Client: The target is a bacterial ArsR family transcriptional regulator, and the site spans helices and an adjoining loop.

Target sequence: MGDQAIDTFRSCIPLFHALGDPARQDIILLLAETERLTVNEIADQSRLSRPAISHHLKILKDQGLVVTEQQGTKRFYSLTLEDSVSMLKKLISLVEETCM

Starting nanobody: QVQLVESGGGLVQAGGSLRLSCAASGFNSIAYDWYWYRQAPGKEREWVAAINRLGDSTRYADSVKGRFTISRDNAKNTVYLQMNSLKPEDTAVYYCNVERRLPTIPDKSYWGQGTQVTVSA

Computed backbone of the complex, before any changes:
Amino acid sequence: MGDQAIDTFRSCIPLFHALGDPARQDIILLLAETERLTVNEIADQSRLSRPAISHHLKILKDQGLVVTEQQGTKRFYSLTLEDSVSMLKKLISLVEETCM
Amino acid sequence: QVQLVESGGGLVQAGGSLRLSCAASGFNSIAYDWYWYRQAPGKEREWVAAINRLGDSTRYADSVKGRFTISRDNAKNTVYLQMNSLKPEDTAVYYCNVERRLPTIPDKSYWGQGTQVTVSA
């Protein structure tokens, strides 16, 4: 039955939305290259404005793709992909079971 | 500190094989394409091989196609160049290079120091 696959796919829609923007993809790649970065460090490496970077980081954080850690006066962003990867693996498994 | 270190060069007789490695440190190369170049004495540096950041596309200069194979191991942050059926004209210093080209982030490029490959007749 496809109800579980459809529900899982729809649960992934916000993740796909968060990942479907080149700026957010590039931020993820920067954080994959460097363990953690502040907003200013990301913005200094980007063609986008600091407000745009901050906006994209909020979207990533709300979807659980990044976490923050306060260290002194600095707030660091780093990747946290475990839950999102688990969700994608579940979707792939269901597709393989029902469509392959 | 960002560093690319080539290894595996040396002296080999024509028809022999060598495997070059290039290890990246100080950054994760996941977003980078890898290239091998070589420079023989008195000649300009020439491109030899490339592998994209996904590892699913490789390209080779005509002079080495069918003899050389580029591969990457992201877990070890390392690229390899397997060189078979070596010829004296393959004698050169071999350099690895990485490039990151992303839509919203400025381009970046790093070069290694090179490793000597000498192929005797």

Consultant: Structures and binding changes alike are computed, reflecting a prediction model's view of each interface rather than measurements. Numbering is sequential along each chain, with no antibody scheme. Substitutions are always in the binder, and the residues they contact are the target's.

Client: The first design changes arginine 100 to lysine in CDR3, where the arginine forms a salt bridge with target Glu33. Does that leave binding intact?

Consultant: Yes, and predicted binding improves, making this the parent sequence for what follows. Lys100 keeps the bridge. Binder Ile30 and Ala31 gain contact with Glu33, while binder Asn28 and Tyr32 lose hydrogen bonds to it, so the cause is unclear.

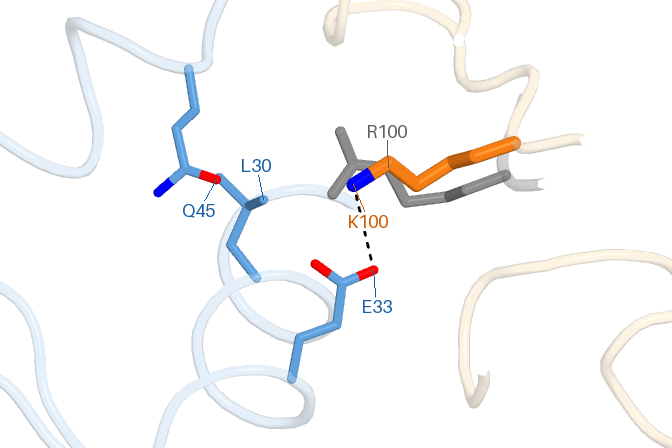
Arginine 100 (gray) to lysine (orange), with target Leu30, Glu33 and Gln45 in blue. These views use one predicted model apiece and draw its polar contacts as dashes; the description keeps to bonds found in a majority of the models.

Client: How would lysine 100 to arginine plus lysine 108 to alanine change engagement? Lys100 pairs with Glu33; Lys108, also in CDR3, has no stable partner.

Consultant: Predicted engagement weakens greatly, with no reliable binding pose. Only Ala108 separates this from the starting design, which suggests Lys108 matters, though its contacts don't show why.

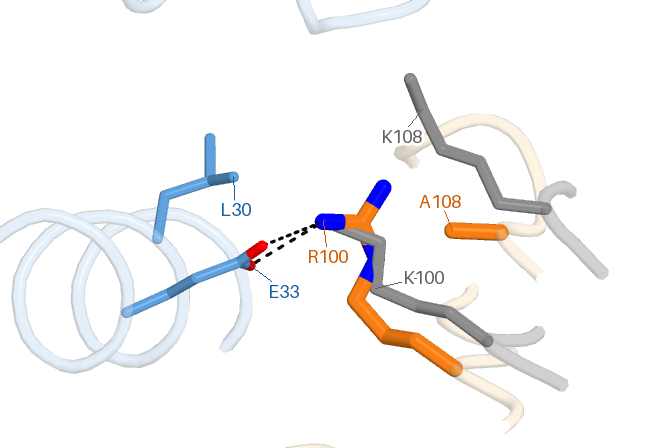
Lysine 100 to arginine and lysine 108 to alanine, with target Leu30 and Glu33.

Client: In CDR3, Ile105 touches Asp26, Leu30, Ser46 and Arg47, and Pro106 touches the last two. Is isoleucine 105 to valine with proline 106 to lysine predicted to strengthen or weaken binding?

Consultant: Predicted to strengthen it, and both carry forward. Val105 loses Ser46, but Lys106 hydrogen-bonds to the backbones of Asp44 and Gln45. Unlike proline, lysine has a backbone NH to donate, which may help, though neither substitution is tested alone.

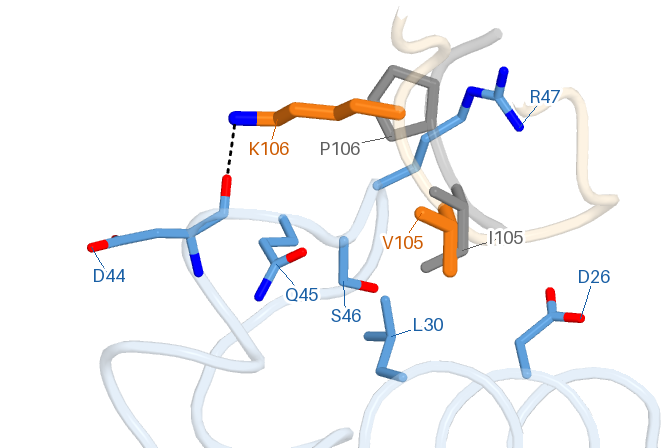
Isoleucine 105 to valine and proline 106 to lysine, with target Asp26, Leu30, Asp44 and Gln45.

Client: Does aspartate 33 to glutamate with lysine 100 to arginine leave binding intact? Binder Asp33, in CDR1, makes no lasting contact; Lys100 bridges to target Glu33.

Consultant: Yes, and modelled binding improves, so this becomes the parent sequence. Arg100 keeps the bridge and adds a hydrogen bond to Gln45, while the binder's new glutamate has no steady partner. Arginine's broader reach may help, but lysine fares better in the earlier setting, so credit is uncertain.

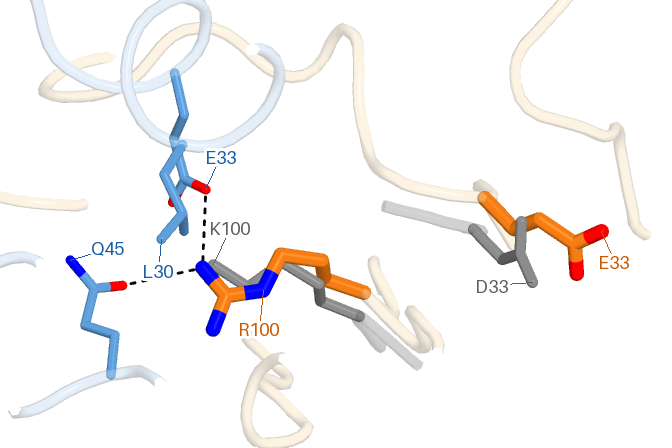
Aspartate 33 to glutamate and lysine 100 to arginine, with target Leu30, Glu33 and Gln45.

Client: How would threonine 104 to valine and valine 105 to alanine change engagement? Thr104 nestles against Pro22, Ala23 and Leu48 and hydrogen-bonds to Asp26, Ser46 and Arg47. Val105 rests against Asp26 and Leu30.

Consultant: Predicted engagement is about unchanged, so the parent sequence stays. Val104 loses the hydroxyl bond to Asp26 and the backbone bond to Ser46, while Ala105 adds a backbone bond to Asp26, perhaps compensating.

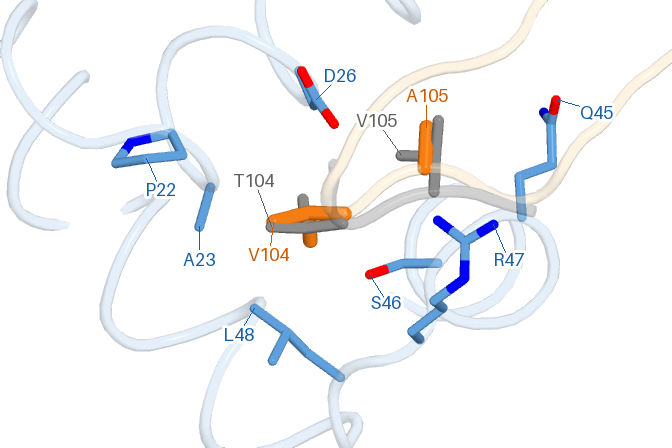
Threonine 104 to valine and valine 105 to alanine, with target Pro22, Asp26 and Arg47.

Client: Tyr32 in CDR1 lies against target Glu33 and hydrogen-bonds to it. Should tyrosine 32 to arginine strengthen or weaken binding?

Consultant: It is predicted to weaken it sharply. Arg32 gains a salt bridge to Glu33, but binder Asn28 loses its hold on that residue, and binder Ala31 leaves target Leu29. The new charge pair apparently unsettles CDR1.

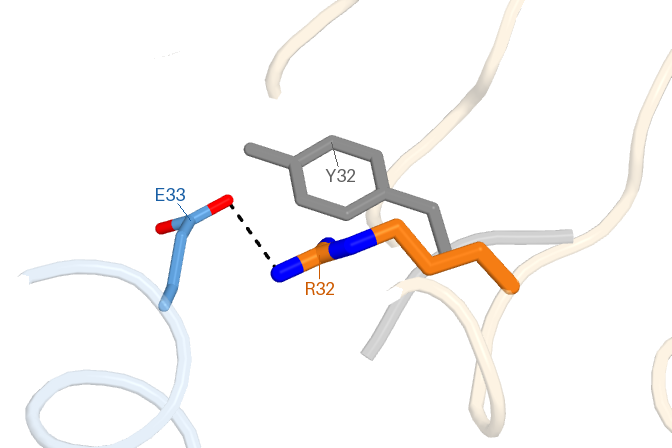
Tyrosine 32 to arginine, with target Glu33.

Client: Does asparagine 52 to aspartate leave binding intact? This CDR2 residue has no regular contact.

Consultant: Yes, predicted binding is essentially untouched. Asp52 also sits away from the target, probably too far for its charge to matter.

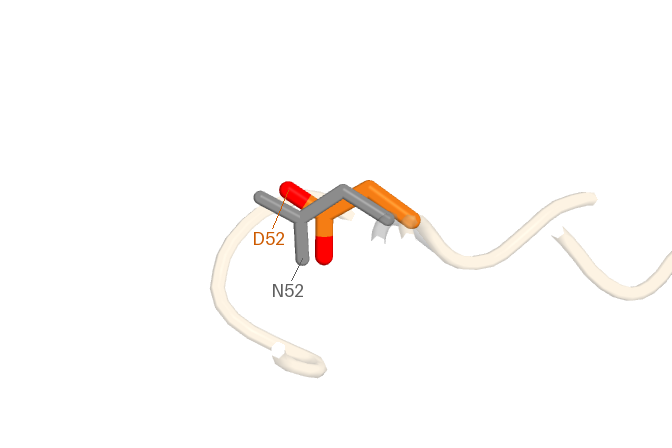
Asparagine 52 to aspartate, with no target residue near enough to draw.

Client: How would lysine 108 to arginine change engagement? The lysine only grazes Gln45.

Consultant: Computed engagement stays about level. Arg108 hydrogen-bonds to Gln45, but this seems to add little, and the substitution is not kept.

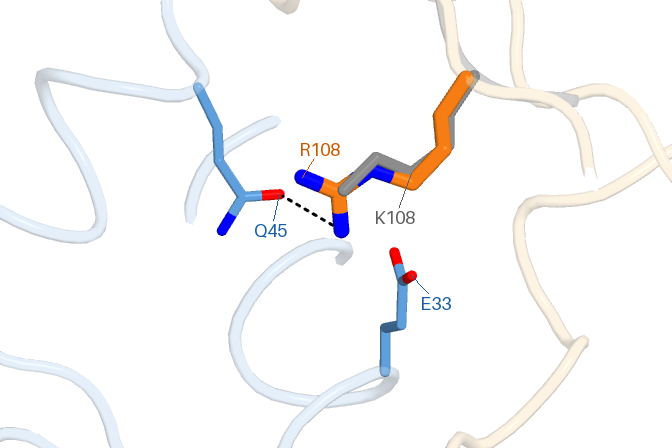
Lysine 108 to arginine, with target Glu33 and Gln45.

Client: Is leucine 102 to phenylalanine with lysine 106 to valine expected to strengthen or weaken binding? Leu102 in CDR3 leans on Asp26 and Leu29; Lys106 contacts Asp44, Gln45 and Ser46.

Consultant: Expected to weaken it greatly. Phe102 keeps the same partners, but Val106 retains only Gln45, and binder Arg100 and Val105 lose Gln45 and Asp26 respectively. Either substitution could be shifting the loop.

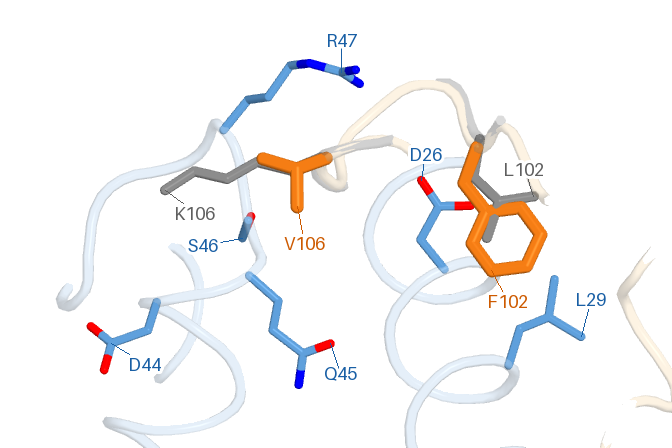
Leucine 102 to phenylalanine and lysine 106 to valine, with target Asp26, Leu29 and Gln45.

Client: Does binding survive leucine 102 to phenylalanine with threonine 104 to serine? Both original residues touch Asp26 and Arg47.

Consultant: Predicted binding is badly impaired. Ser104 keeps threonine's hydrogen bonds but loses Pro22, and the same Arg100 and Val105 contacts disappear. That repetition suggests the bulky ring fits poorly, although it is never tested alone.

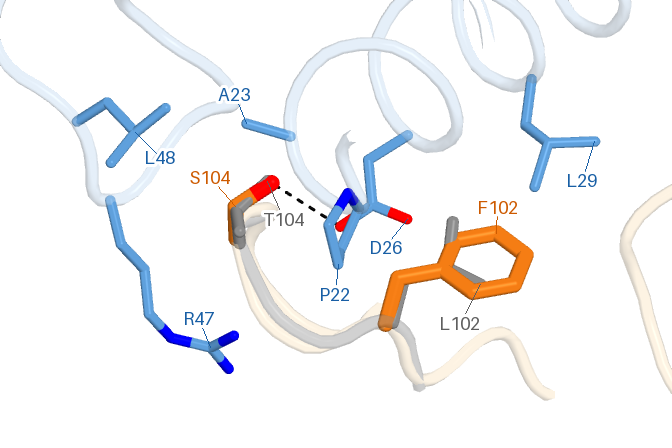
Leucine 102 to phenylalanine and threonine 104 to serine, with target Pro22, Asp26 and Leu29.

Client: How would asparagine 52 to aspartate with valine 105 to alanine change engagement? Asn52 lacks a partner; Val105's side chain meets Asp26 and Leu30.

Consultant: Modelled engagement is much the same. Ala105 still reaches Leu30, and its backbone bonds to Asp26 and Arg47, so a small side chain seems sufficient.

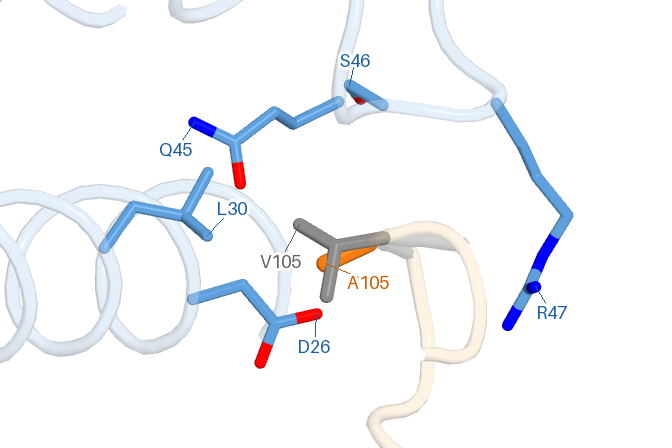
Valine 105 to alanine, with target Asp26, Leu30 and Arg47.

Client: Would phenylalanine 27 to lysine with asparagine 28 to arginine strengthen or weaken binding? Both CDR1 residues touch target Glu33, Asn28 also through a backbone hydrogen bond.

Consultant: They are predicted to weaken it. Lys27 takes over backbone bonding to Glu33 and touches Glu35, while Arg28 bonds to Ala32's backbone. Neither forms a salt bridge, so the lost packing may go uncompensated.

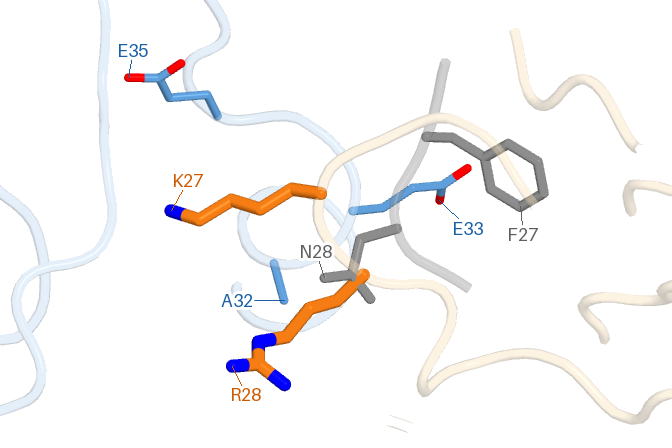
Phenylalanine 27 to lysine and asparagine 28 to arginine, with target Ala32, Glu33 and Glu35.

Client: Does lysine 106 to phenylalanine with aspartate 107 to serine leave binding intact? Lys106 holds Asp44 through Ser46, and Asp107 forms a salt bridge with Arg47.

Consultant: No, predicted binding suffers severely, and no dependable pose emerges. Losing the charge pair or adding the ring could be responsible.

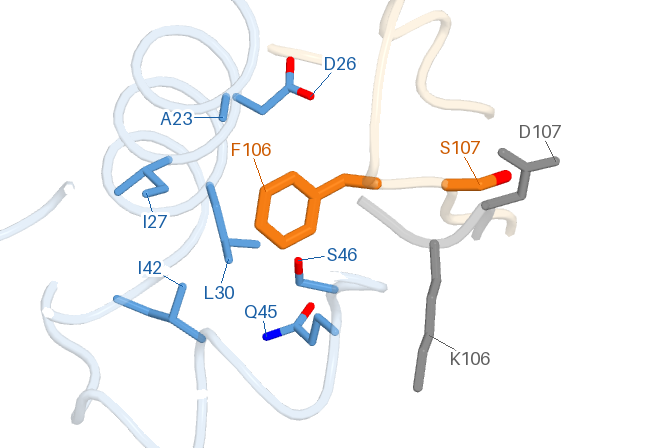
Lysine 106 to phenylalanine and aspartate 107 to serine, with target Asp26, Gln45 and Ser46.

Client: How would tyrosine 32 to phenylalanine change engagement, given tyrosine's packing and hydrogen bond with target Glu33?

Consultant: Predicted engagement hardly moves. Phe32 keeps the packing without the bond, and binder Lys108 picks up Glu33 and Gln45. Set beside the arginine result, this suggests the ring matters more than its hydroxyl.

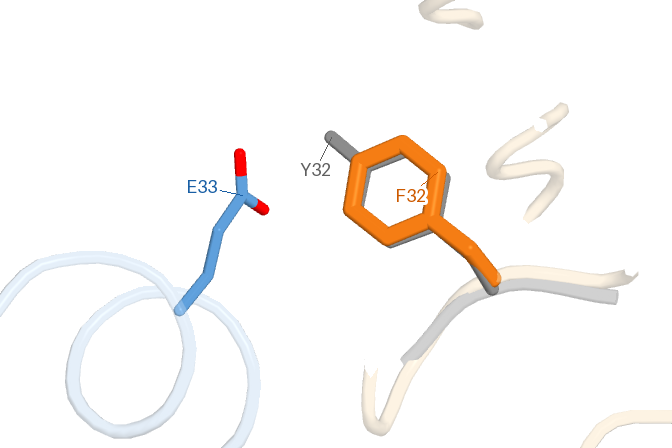
Tyrosine 32 to phenylalanine, with target Glu33.

Client: Arg100 bonds to target Glu33 and Gln45. Is arginine 100 to alanine predicted to strengthen or weaken binding?

Consultant: Predicted to weaken it greatly. Ala100 holds neither, and binder Lys108 engages both without rescuing the design. The positive charge apparently needs to come from position 100.

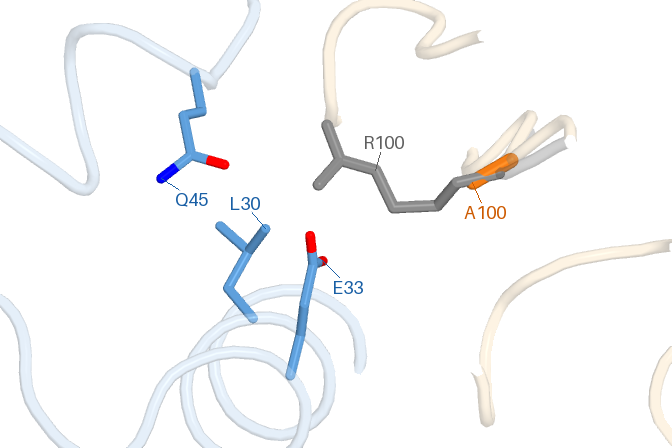
Arginine 100 to alanine, with target Leu30, Glu33 and Gln45.

Client: Does lysine 106 to methionine leave binding intact, given lysine's contacts with Asp44, Gln45 and Ser46?

Consultant: Yes, computed binding is essentially unaffected, and the parent sequence stands. Met106 keeps only the packing and backbone bond with Gln45, so the charge and the Asp44 bond look dispensable.

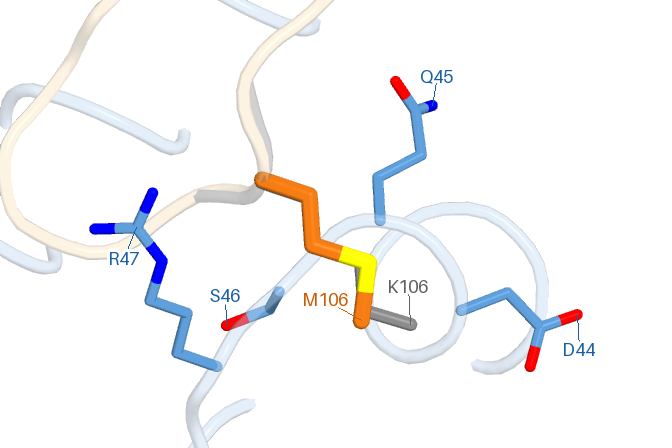
Lysine 106 to methionine, with target Asp44, Gln45 and Ser46.

Client: How would arginine 100 to threonine with lysine 108 to serine change engagement? Arg100 holds target Glu33 and Gln45; Lys108 just brushes Gln45.

Consultant: Predicted engagement falls steeply, leaving no trustworthy pose. Neither short, neutral side chain can form a salt bridge, a plausible cause.

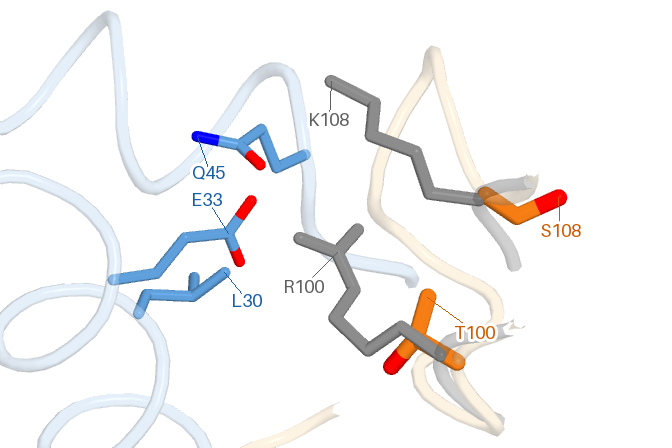
Arginine 100 to threonine and lysine 108 to serine, overlaid on the parent sequence's pose, with target Glu33 and Gln45.

Client: Should arginine 100 to tyrosine with lysine 106 to serine strengthen or weaken binding? Both originals bond to Gln45, with Arg100 also holding Glu33 and Lys106 holding Asp44.

Consultant: The prediction is much weaker binding, with the binder's placement uncertain. That fits a need for positive charge at 100, though Ser106 may contribute.

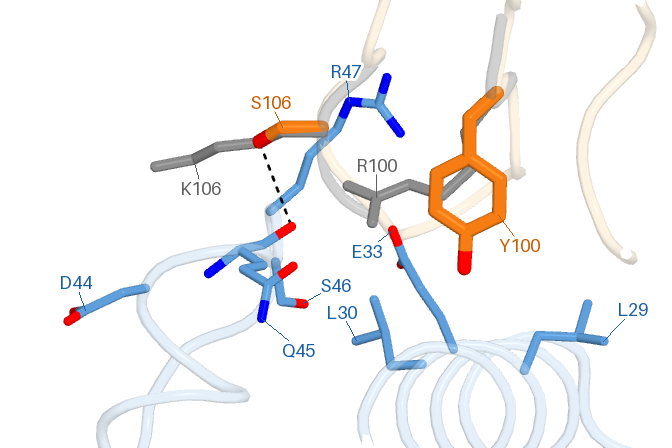
Arginine 100 to tyrosine and lysine 106 to serine, with target Glu33, Asp44 and Gln45.

Client: Which design comes out best?

Consultant: The one carrying aspartate 33 to glutamate, isoleucine 105 to valine and proline 106 to lysine, with Arg100 restored. Its predicted binding is far better than the start's, and its interface is modelled with confidence.

Final sequence: QVQLVESGGGLVQAGGSLRLSCAASGFNSIAYEWYWYRQAPGKEREWVAAINRLGDSTRYADSVKGRFTISRDNAKNTVYLQMNSLKPEDTAVYYCNVERRLPTVKDKSYWGQGTQVTVSA

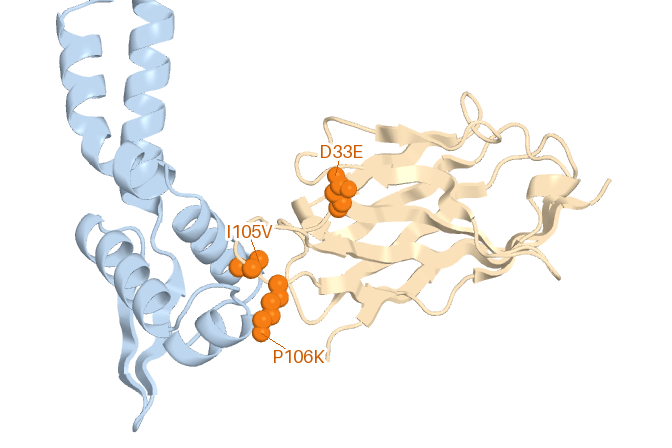
The final complex, with the target pale blue, the binder pale orange and side chains differing from the start as orange spheres.

Client: What does this target want from a binder?

Consultant: The predictions favor a CDR3 whose backbone hydrogen-bonds along target Gln45 to Arg47, with binder Asp107 pairing with Arg47. Target Glu33 is best met by arginine or lysine at binder position 100 and an aromatic ring at 32. They also favor leucine at 102, threonine or valine at 104, a small aliphatic residue at 105, and a long, flexible one such as lysine or methionine at 106.

They disfavor neutral residues at 100, arginine at 32, and a basic pair at 27 and 28. Phenylalanine at 102 and removal of binder Asp107 or Lys108 also look risky, though that evidence comes from paired substitutions.